Side-chain replacements in a nanobody against a Mucorales C2 domain-containing protein

The nanobody covers a surface of strands and adjoining loops on a C2 domain-containing protein from Mucorales. Nonpolar and aromatic side chains lie there among polar and charged ones. All structures and outcomes described here are model-based predictions, and none has been tested experimentally.

Target sequence: MFSSHNNPEGILHVTIVEARKLKGEDLIGKNDPYVEFWIDSKYKQRTKELSNTNNPVFNQTFTFPLSQGSSDHKIHFTVLDKDLVGSDKIGEVTVDFADIIQQNRPVDEWYKITGKTGLRSHGELRLAISFVHQQPY

Starting design: DVQLVESGGGLVQPGGSLRLSCAASESIASFKLMAWYRQGPGEQRELVAVIFSSGSIFYADSVKGRFTISRDNAKNMVYLLMSNLRPEDTAVYYCNRNALGPWGQGTQVTVSS

Predicted structure:
Amino acid sequence: MFSSHNNPEGILHVTIVEARKLKGEDLIGKNDPYVEFWIDSKYKQRTKELSNTNNPVFNQTFTFPLSQGSSDHKIHFTVLDKDLVGSDKIGEVTVDFADIIQQNRPVDEWYKITGKTGLRSHGELRLAISFVHQQPY
Amino acid sequence: DVQLVESGGGLVQPGGSLRLSCAASESIASFKLMAWYRQGPGEQRELVAVIFSSGSIFYADSVKGRFTISRDNAKNMVYLLMSNLRPEDTAVYYCNRNALGPWGQGTQVTVSS
């Protein structure tokens, strides 16, 4: 029996705090990192980019109202390096927020940024995630 | 994708009122929620109000008691009635069917003495 059939309605708060030890496929120069993220891949959002750092501090908070009965429980992050003609992917993080919303348990944790092979460290992303339960009046 | 068009912004004195409108290109009757966000100069976009299909309403603490969100399914409209406006309410206001998009052009509200 799945516990996520009746997610409570409320407001999900996601803070993209910082990253550290960012490492792309090419080690030449420092990164201009930003984070792209989504719950539904059709509606991606992103942080501001920071210049010339492998240890960016973003401190950007995003809010997501969630409907009662929503089956959404994963949020996806892609860490990218902005260059002159585009962006190169550094790696990805996926967070399952089901326990955060169902148990009302906020997190502030470092997540491994995984690359193509999954074997090499591409750095870590610090995310703070919490949920504020909304009750019908 | 649904297109959302905000309107009703303008220049207003502190203590004044404005009613913002959000017109949807599709029926809003099936939307599980509609929300208003705002973004002030140099600030992140912040959640202002949500109306859920359940009938529950959320307001940010900074606007509670001053703003009223409502919806009219027959007209495919969502409204934000803003009263007792303050300079800190100055922002571009956006309506949205979820936290992530789609985002329209927004409507500018300027509260200036």

Numbering is sequential along each chain, rather than following an antibody scheme. Initially, the binder's Leu33, Val50, Phe52 and Ala99 surround target Pro65, while its Leu100 and Pro102 meet target Tyr43. Binder Ser54 and Ser56 hydrogen-bond to target Glu9. Each step modifies the working design, the best so far, and is compared with it.

The first step changes leucine 33 to isoleucine, phenylalanine 52 to tyrosine and glycine 55 to alanine, and is disfavored by the calculation. No reliable binding arrangement emerges. Binder Leu33 and Phe52 both lay against target Pro65, so altered branching or an added hydroxyl may disturb that fit. The starting design is retained.

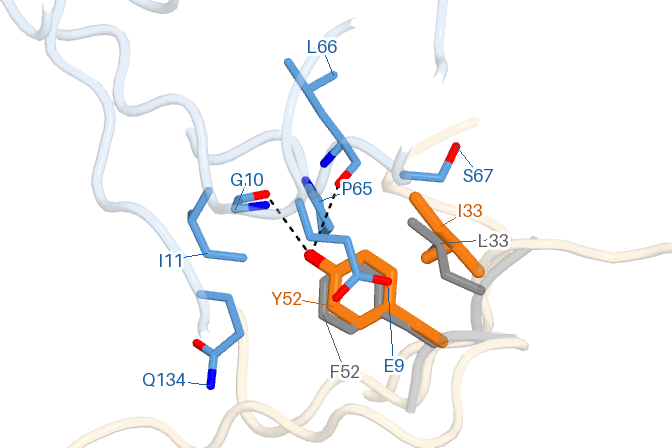
Phenylalanine 52 to tyrosine and leucine 33 to isoleucine near target Glu9, Pro65 and Gln134, with old side chains gray, new ones orange and target residues blue. Here and below, any dashes link polar atoms that lie close in one sampled model; the text counts only contacts that most of the models share.

Changing glycine 55 to leucine and leucine 100 to methionine leaves predicted binding about the same. In CDR2, Leu55 turns a marginal contact with target Tyr137 into a fuller one. In CDR3, Met100 meets target Tyr43 and Phe64 as leucine did, suggesting that either nonpolar chain suits these rings. Neither replacement is kept.

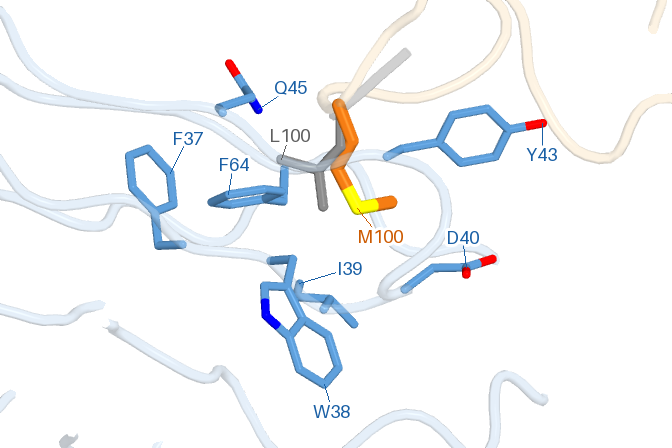
Leucine 100 to methionine beside target Tyr43 and Phe64.

With phenylalanine 31 to methionine and phenylalanine 52 to tryptophan, the binder is predicted to bind more tightly. Position 31 has no stable target contact before or after. Trp52 keeps target Glu9 and Gln134, trades Pro65 for Gly10 and hydrogen-bonds to the Leu66 backbone. Its ring NH, which phenylalanine lacks, may help, although the two effects are not separated. This becomes the working design.

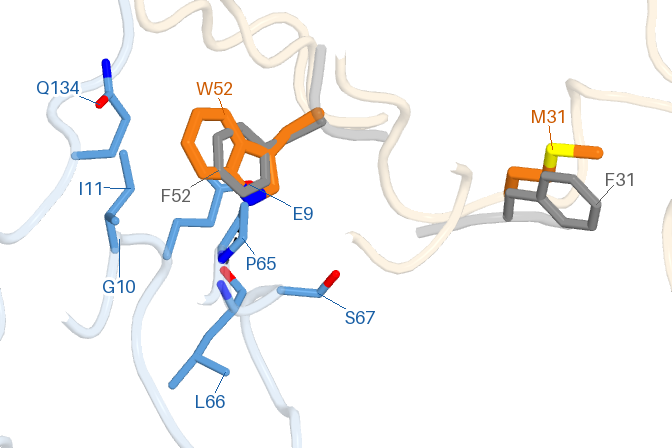
Phenylalanine 52 to tryptophan and phenylalanine 31 to methionine, with target Glu9, Gly10, Leu66 and Gln134.

The next step, leucine 33 to arginine, isoleucine 57 to valine and asparagine 98 to glutamate, is strongly disfavored by the calculation. The binder cannot be placed with confidence. Previously, these positions met target Pro65, Gln134 (through the binder's backbone) and Tyr43, respectively. A charged arginine against the nonpolar proline is one plausible cause. The variant is discarded.

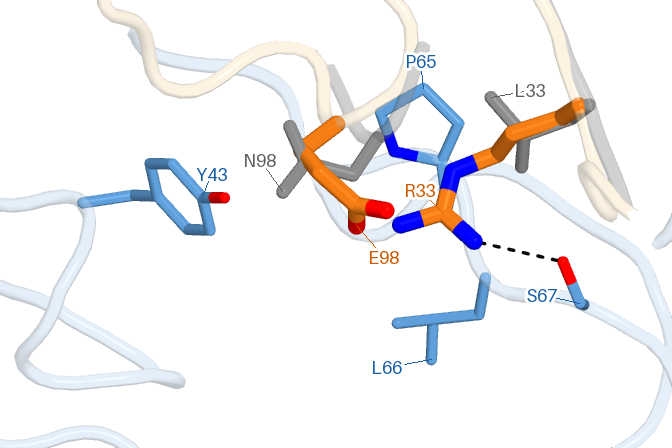
Leucine 33 to arginine and asparagine 98 to glutamate, with target Tyr43 and Pro65.

Weaker binding is predicted for lysine 32 to arginine with leucine 100 to arginine. Arg32 keeps target Ser67 and adds a hydrogen bond to the Gln68 backbone. Arg100 keeps target Tyr43 and forms a salt bridge with Asp72, but leaves Phe64. Binder Gln44 also loses its hydrogen bond to the target Thr61 backbone. The new polar contacts apparently fail to offset these losses, and the working design stands.

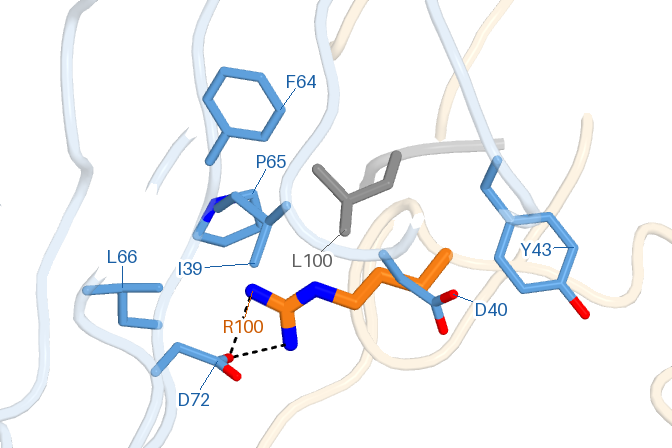
Leucine 100 to arginine among target Tyr43, Phe64 and Asp72.

Combining lysine 32 to phenylalanine, tryptophan 52 to phenylalanine and isoleucine 57 to threonine gives much weaker predicted binding. The model finds no dependable complex. The step removes the lysine beside polar target Ser67 and the tryptophan bonded to the Leu66 backbone, and alters the residue bonded to Gln134. Their effects cannot be distinguished, and none is adopted.

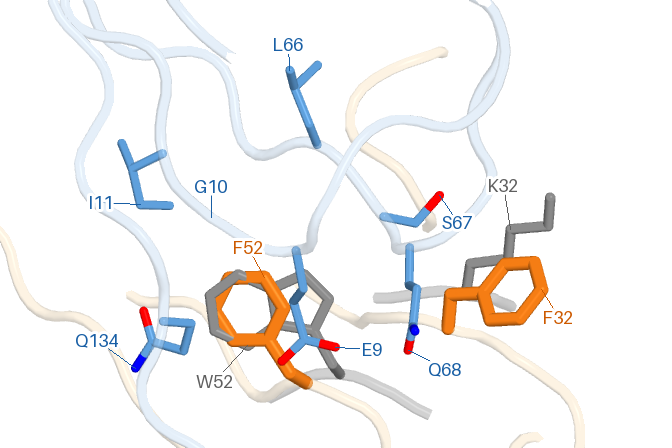
Tryptophan 52 to phenylalanine and lysine 32 to phenylalanine near target Glu9, Leu66 and Ser67.

The calculation disfavors isoleucine 57 to lysine, alanine 99 to serine and proline 102 to isoleucine. Lys57 loses the backbone hydrogen bond to target Gln134, and Ile102 only grazes target Tyr43. Ser99 stays against target Pro65, bringing a hydroxyl to a nonpolar ring. A salt bridge between binder Asp1 and target Lys42 also disappears. The loss may be spread over several sites, and the variant is dropped.

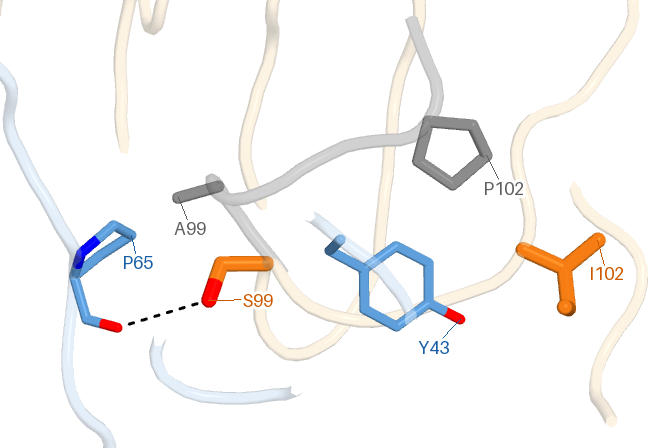
Alanine 99 to serine and proline 102 to isoleucine, with target Pro65 and Tyr43.

Leucine 33 to phenylalanine with proline 102 to lysine makes little difference to the calculation. Phe33 still rests on target Pro65, suggesting room for a larger nonpolar group, whereas Lys102 leaves target Tyr43. Binder Trp52 gains target Pro65 and Ser67, and binder Ala99 gains Phe64, but binder Leu47 loses Pro65 and the Asp1 salt bridge breaks. Gains and losses may cancel, and the working design is unchanged.

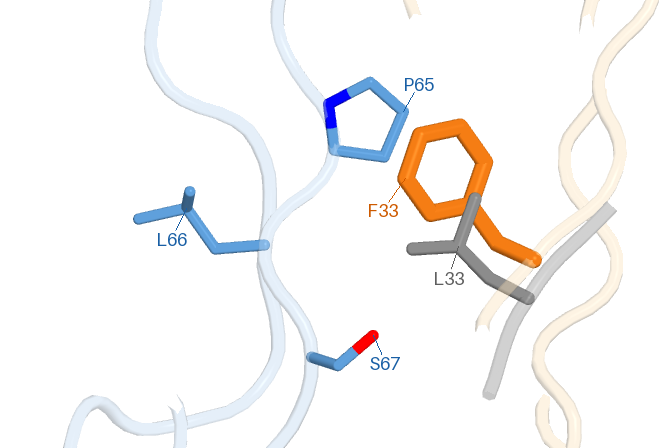
Leucine 33 to phenylalanine beside target Pro65 and Ser67.

When leucine 100 to proline accompanies glycine 101 to glutamate, the binder is predicted to bind far more weakly. Its placement becomes uncertain. Leu100 had covered target Tyr43 and Phe64, with Gly101 just brushing Tyr43. Proline restricts the backbone and glutamate adds bulk and charge, so either could distort CDR3. Both are rejected.

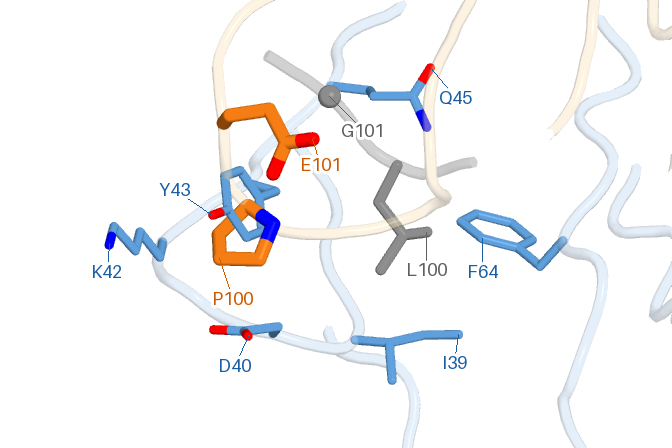
Leucine 100 to proline and glycine 101 to glutamate near target Tyr43 and Phe64, with the variant overlaid on the earlier design's pose.

Serine 56 to tryptophan with proline 102 to alanine is heavily disfavored by the calculation. No trustworthy complex results. The pair removes the hydroxyl that bonded to target Glu9 and the proline ring that met target Tyr43, and tryptophan may be too bulky for the serine's site. The working design stays.

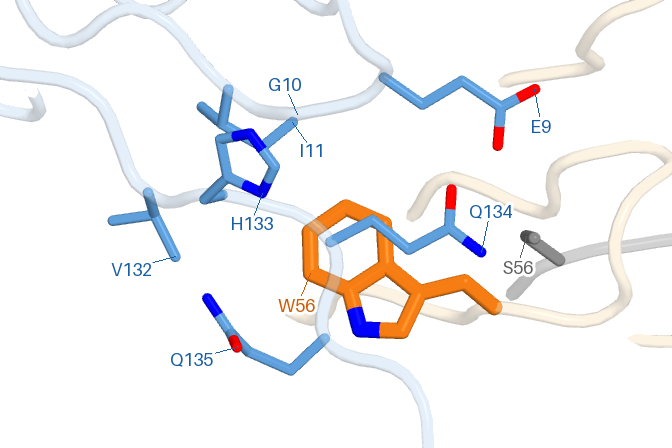
Serine 56 to tryptophan near target Glu9, Gln134 and Gln135.

A variant carrying lysine 32 to glutamine and alanine 99 to valine is predicted to bind more weakly. Gln32 keeps target Ser67 and bonds to the Gln68 backbone, while the larger Val99 reaches target Phe64 as well as Pro65. However, binder Asp1 and Gln44 lose their bonds to target Lys42 and Thr61. These distant losses may outweigh the local gains, and the variant is set aside.

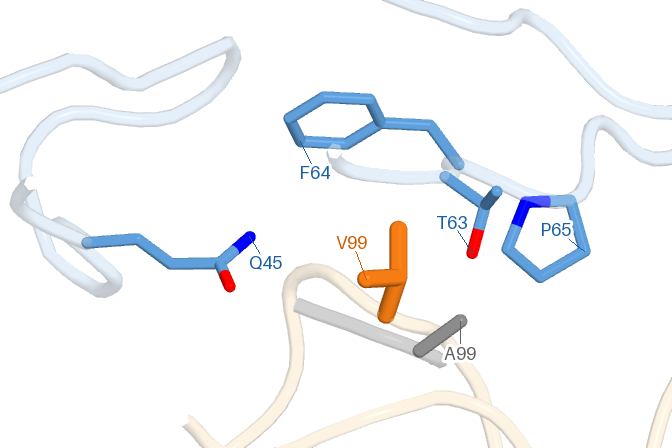
Alanine 99 to valine beside target Phe64 and Pro65.

Serine 56 to methionine, leucine 100 to methionine and glycine 101 to alanine are together disfavored by the calculation. Met56 lies along target Glu9, Gln134, Gln135 and Pro136 but loses the hydrogen bond to Glu9. Contacts at binder positions 100 and 101 are unchanged, and binder Lys32 and Leu33 gain target Gln68 and Ser67, respectively. Since Met100 appeared tolerated earlier, the missing hydroxyl is a reasonable suspect, though Ala101 may contribute. Nothing is carried forward.

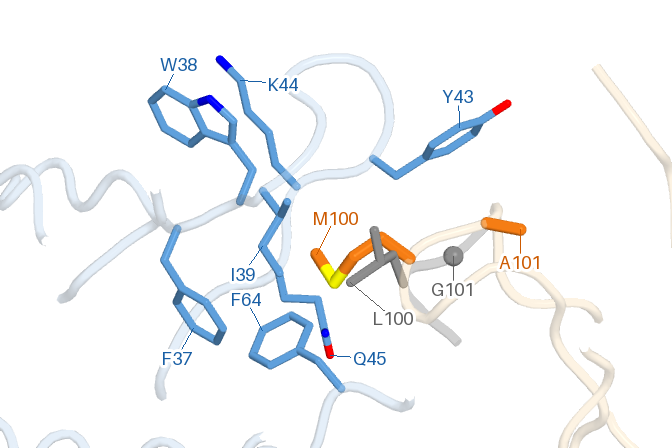
Leucine 100 to methionine and glycine 101 to alanine near target Tyr43 and Phe64.

Serine 30 to asparagine, tryptophan 52 to phenylalanine and asparagine 98 to aspartate are together strongly favored by the calculation. Position 30 still has no stable target contact. Phe52 keeps target Glu9, Gly10 and Gln134 without the Leu66 hydrogen bond, and Asp98 leaves target Tyr43 to graze Ser67.

The binder also shifts on the target. Its Lys32 bonds to the Gln68 backbone, its Leu33 reaches Ser67 and its Tyr37 meets Tyr43, while its Asp1 and Gln44 give up their earlier contacts. The replaced residues' own contacts do not explain the gain, which may come from this repositioning. The variant becomes the working design.

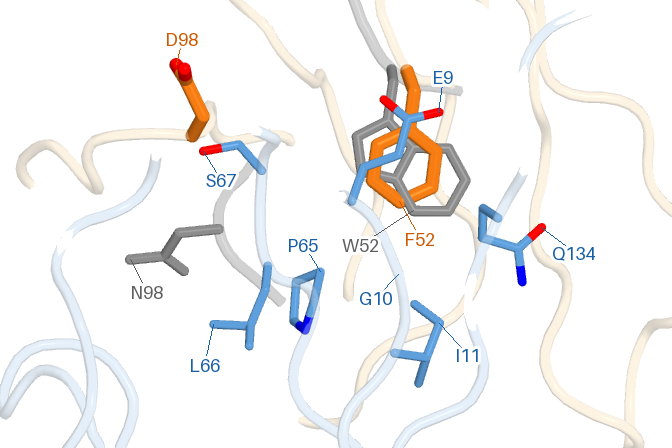
Tryptophan 52 to phenylalanine and asparagine 98 to aspartate, with target Glu9, Gly10, Ser67 and Gln134.

Predicted binding is much weaker after lysine 32 to leucine and serine 56 to glycine. The model no longer settles on a complex. Lys32 had met target Ser67 and bonded to the Gln68 backbone, and Ser56 had bonded to target Glu9 and the Gln135 backbone. Losing polar side chains at both sites probably matters, and neither replacement is kept.

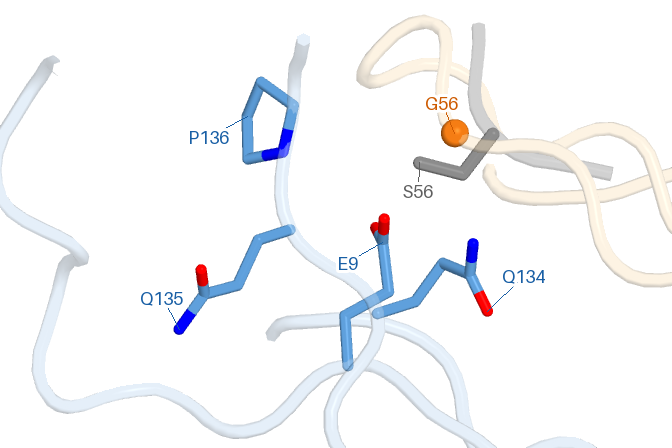
Serine 56 to glycine near target Glu9, Gln134 and Gln135.

The calculation strongly disfavors lysine 32 to phenylalanine, isoleucine 57 to threonine and aspartate 98 to proline. Again the binding geometry is unresolved. Ile57 and Asp98 made only slight contact with target Gln134 and Ser67, so losing Lys32's contacts with target Ser67 and Gln68 is a likely factor, though proline could also bend CDR3. Phe32 and Thr57 shared an earlier unfavorable variant, casting suspicion on that pair. The working design is retained.

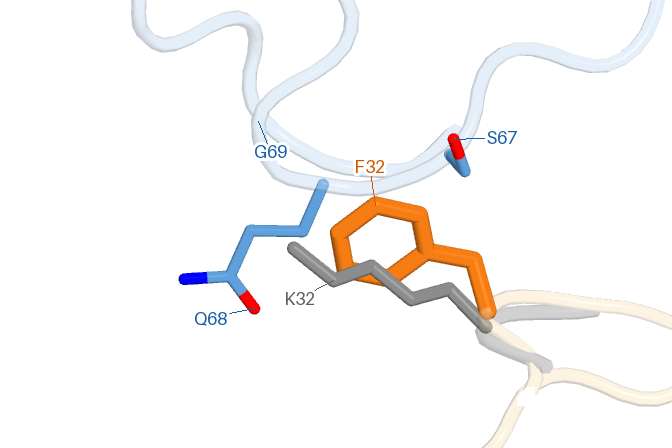
Lysine 32 to phenylalanine near target Ser67 and Gln68, with the variant overlaid on the earlier design's pose.

The best design overall carries serine 30 to asparagine, phenylalanine 31 to methionine and asparagine 98 to aspartate, with position 52 back at phenylalanine. It is predicted to bind far more tightly than the start, through a confidently modelled interface.

Final sequence: DVQLVESGGGLVQPGGSLRLSCAASESIANMKLMAWYRQGPGEQRELVAVIFSSGSIFYADSVKGRFTISRDNAKNMVYLLMSNLRPEDTAVYYCNRDALGPWGQGTQVTVSS

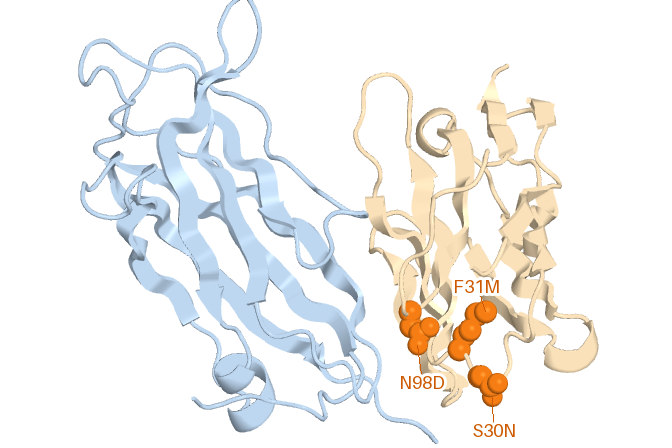
The final complex, with the target pale blue, the binder pale orange and side chains that differ from the start as orange spheres.

The predictions favor nonpolar cover for target Pro65, supplied by binder Leu33, Leu47 and Val50, and an aromatic Phe58 against target Ile11 and Thr63. Beside target Glu9 they favor an aromatic ring at binder position 52 and small hydrogen-bonding side chains at 54 and 56. Target Ser67 and Gln68 are best served by Lys32. At the other edge, binder Tyr37 and Trp103 meet target Tyr43, Leu100 lies against Asp40 and Lys42, and Gln44 bonds to the Arg46 backbone. Asn30, Met31 and Asp98 are favored in combination despite little direct contact.

Because replacements always come in groups, the cautions are inferences. The predictions argue against nonpolar residues at binder position 32, losing the serine at 56, arginine at 33 or 100, and proline at 98 or 100. They also suggest that an added contact is of little value when established ones are lost elsewhere.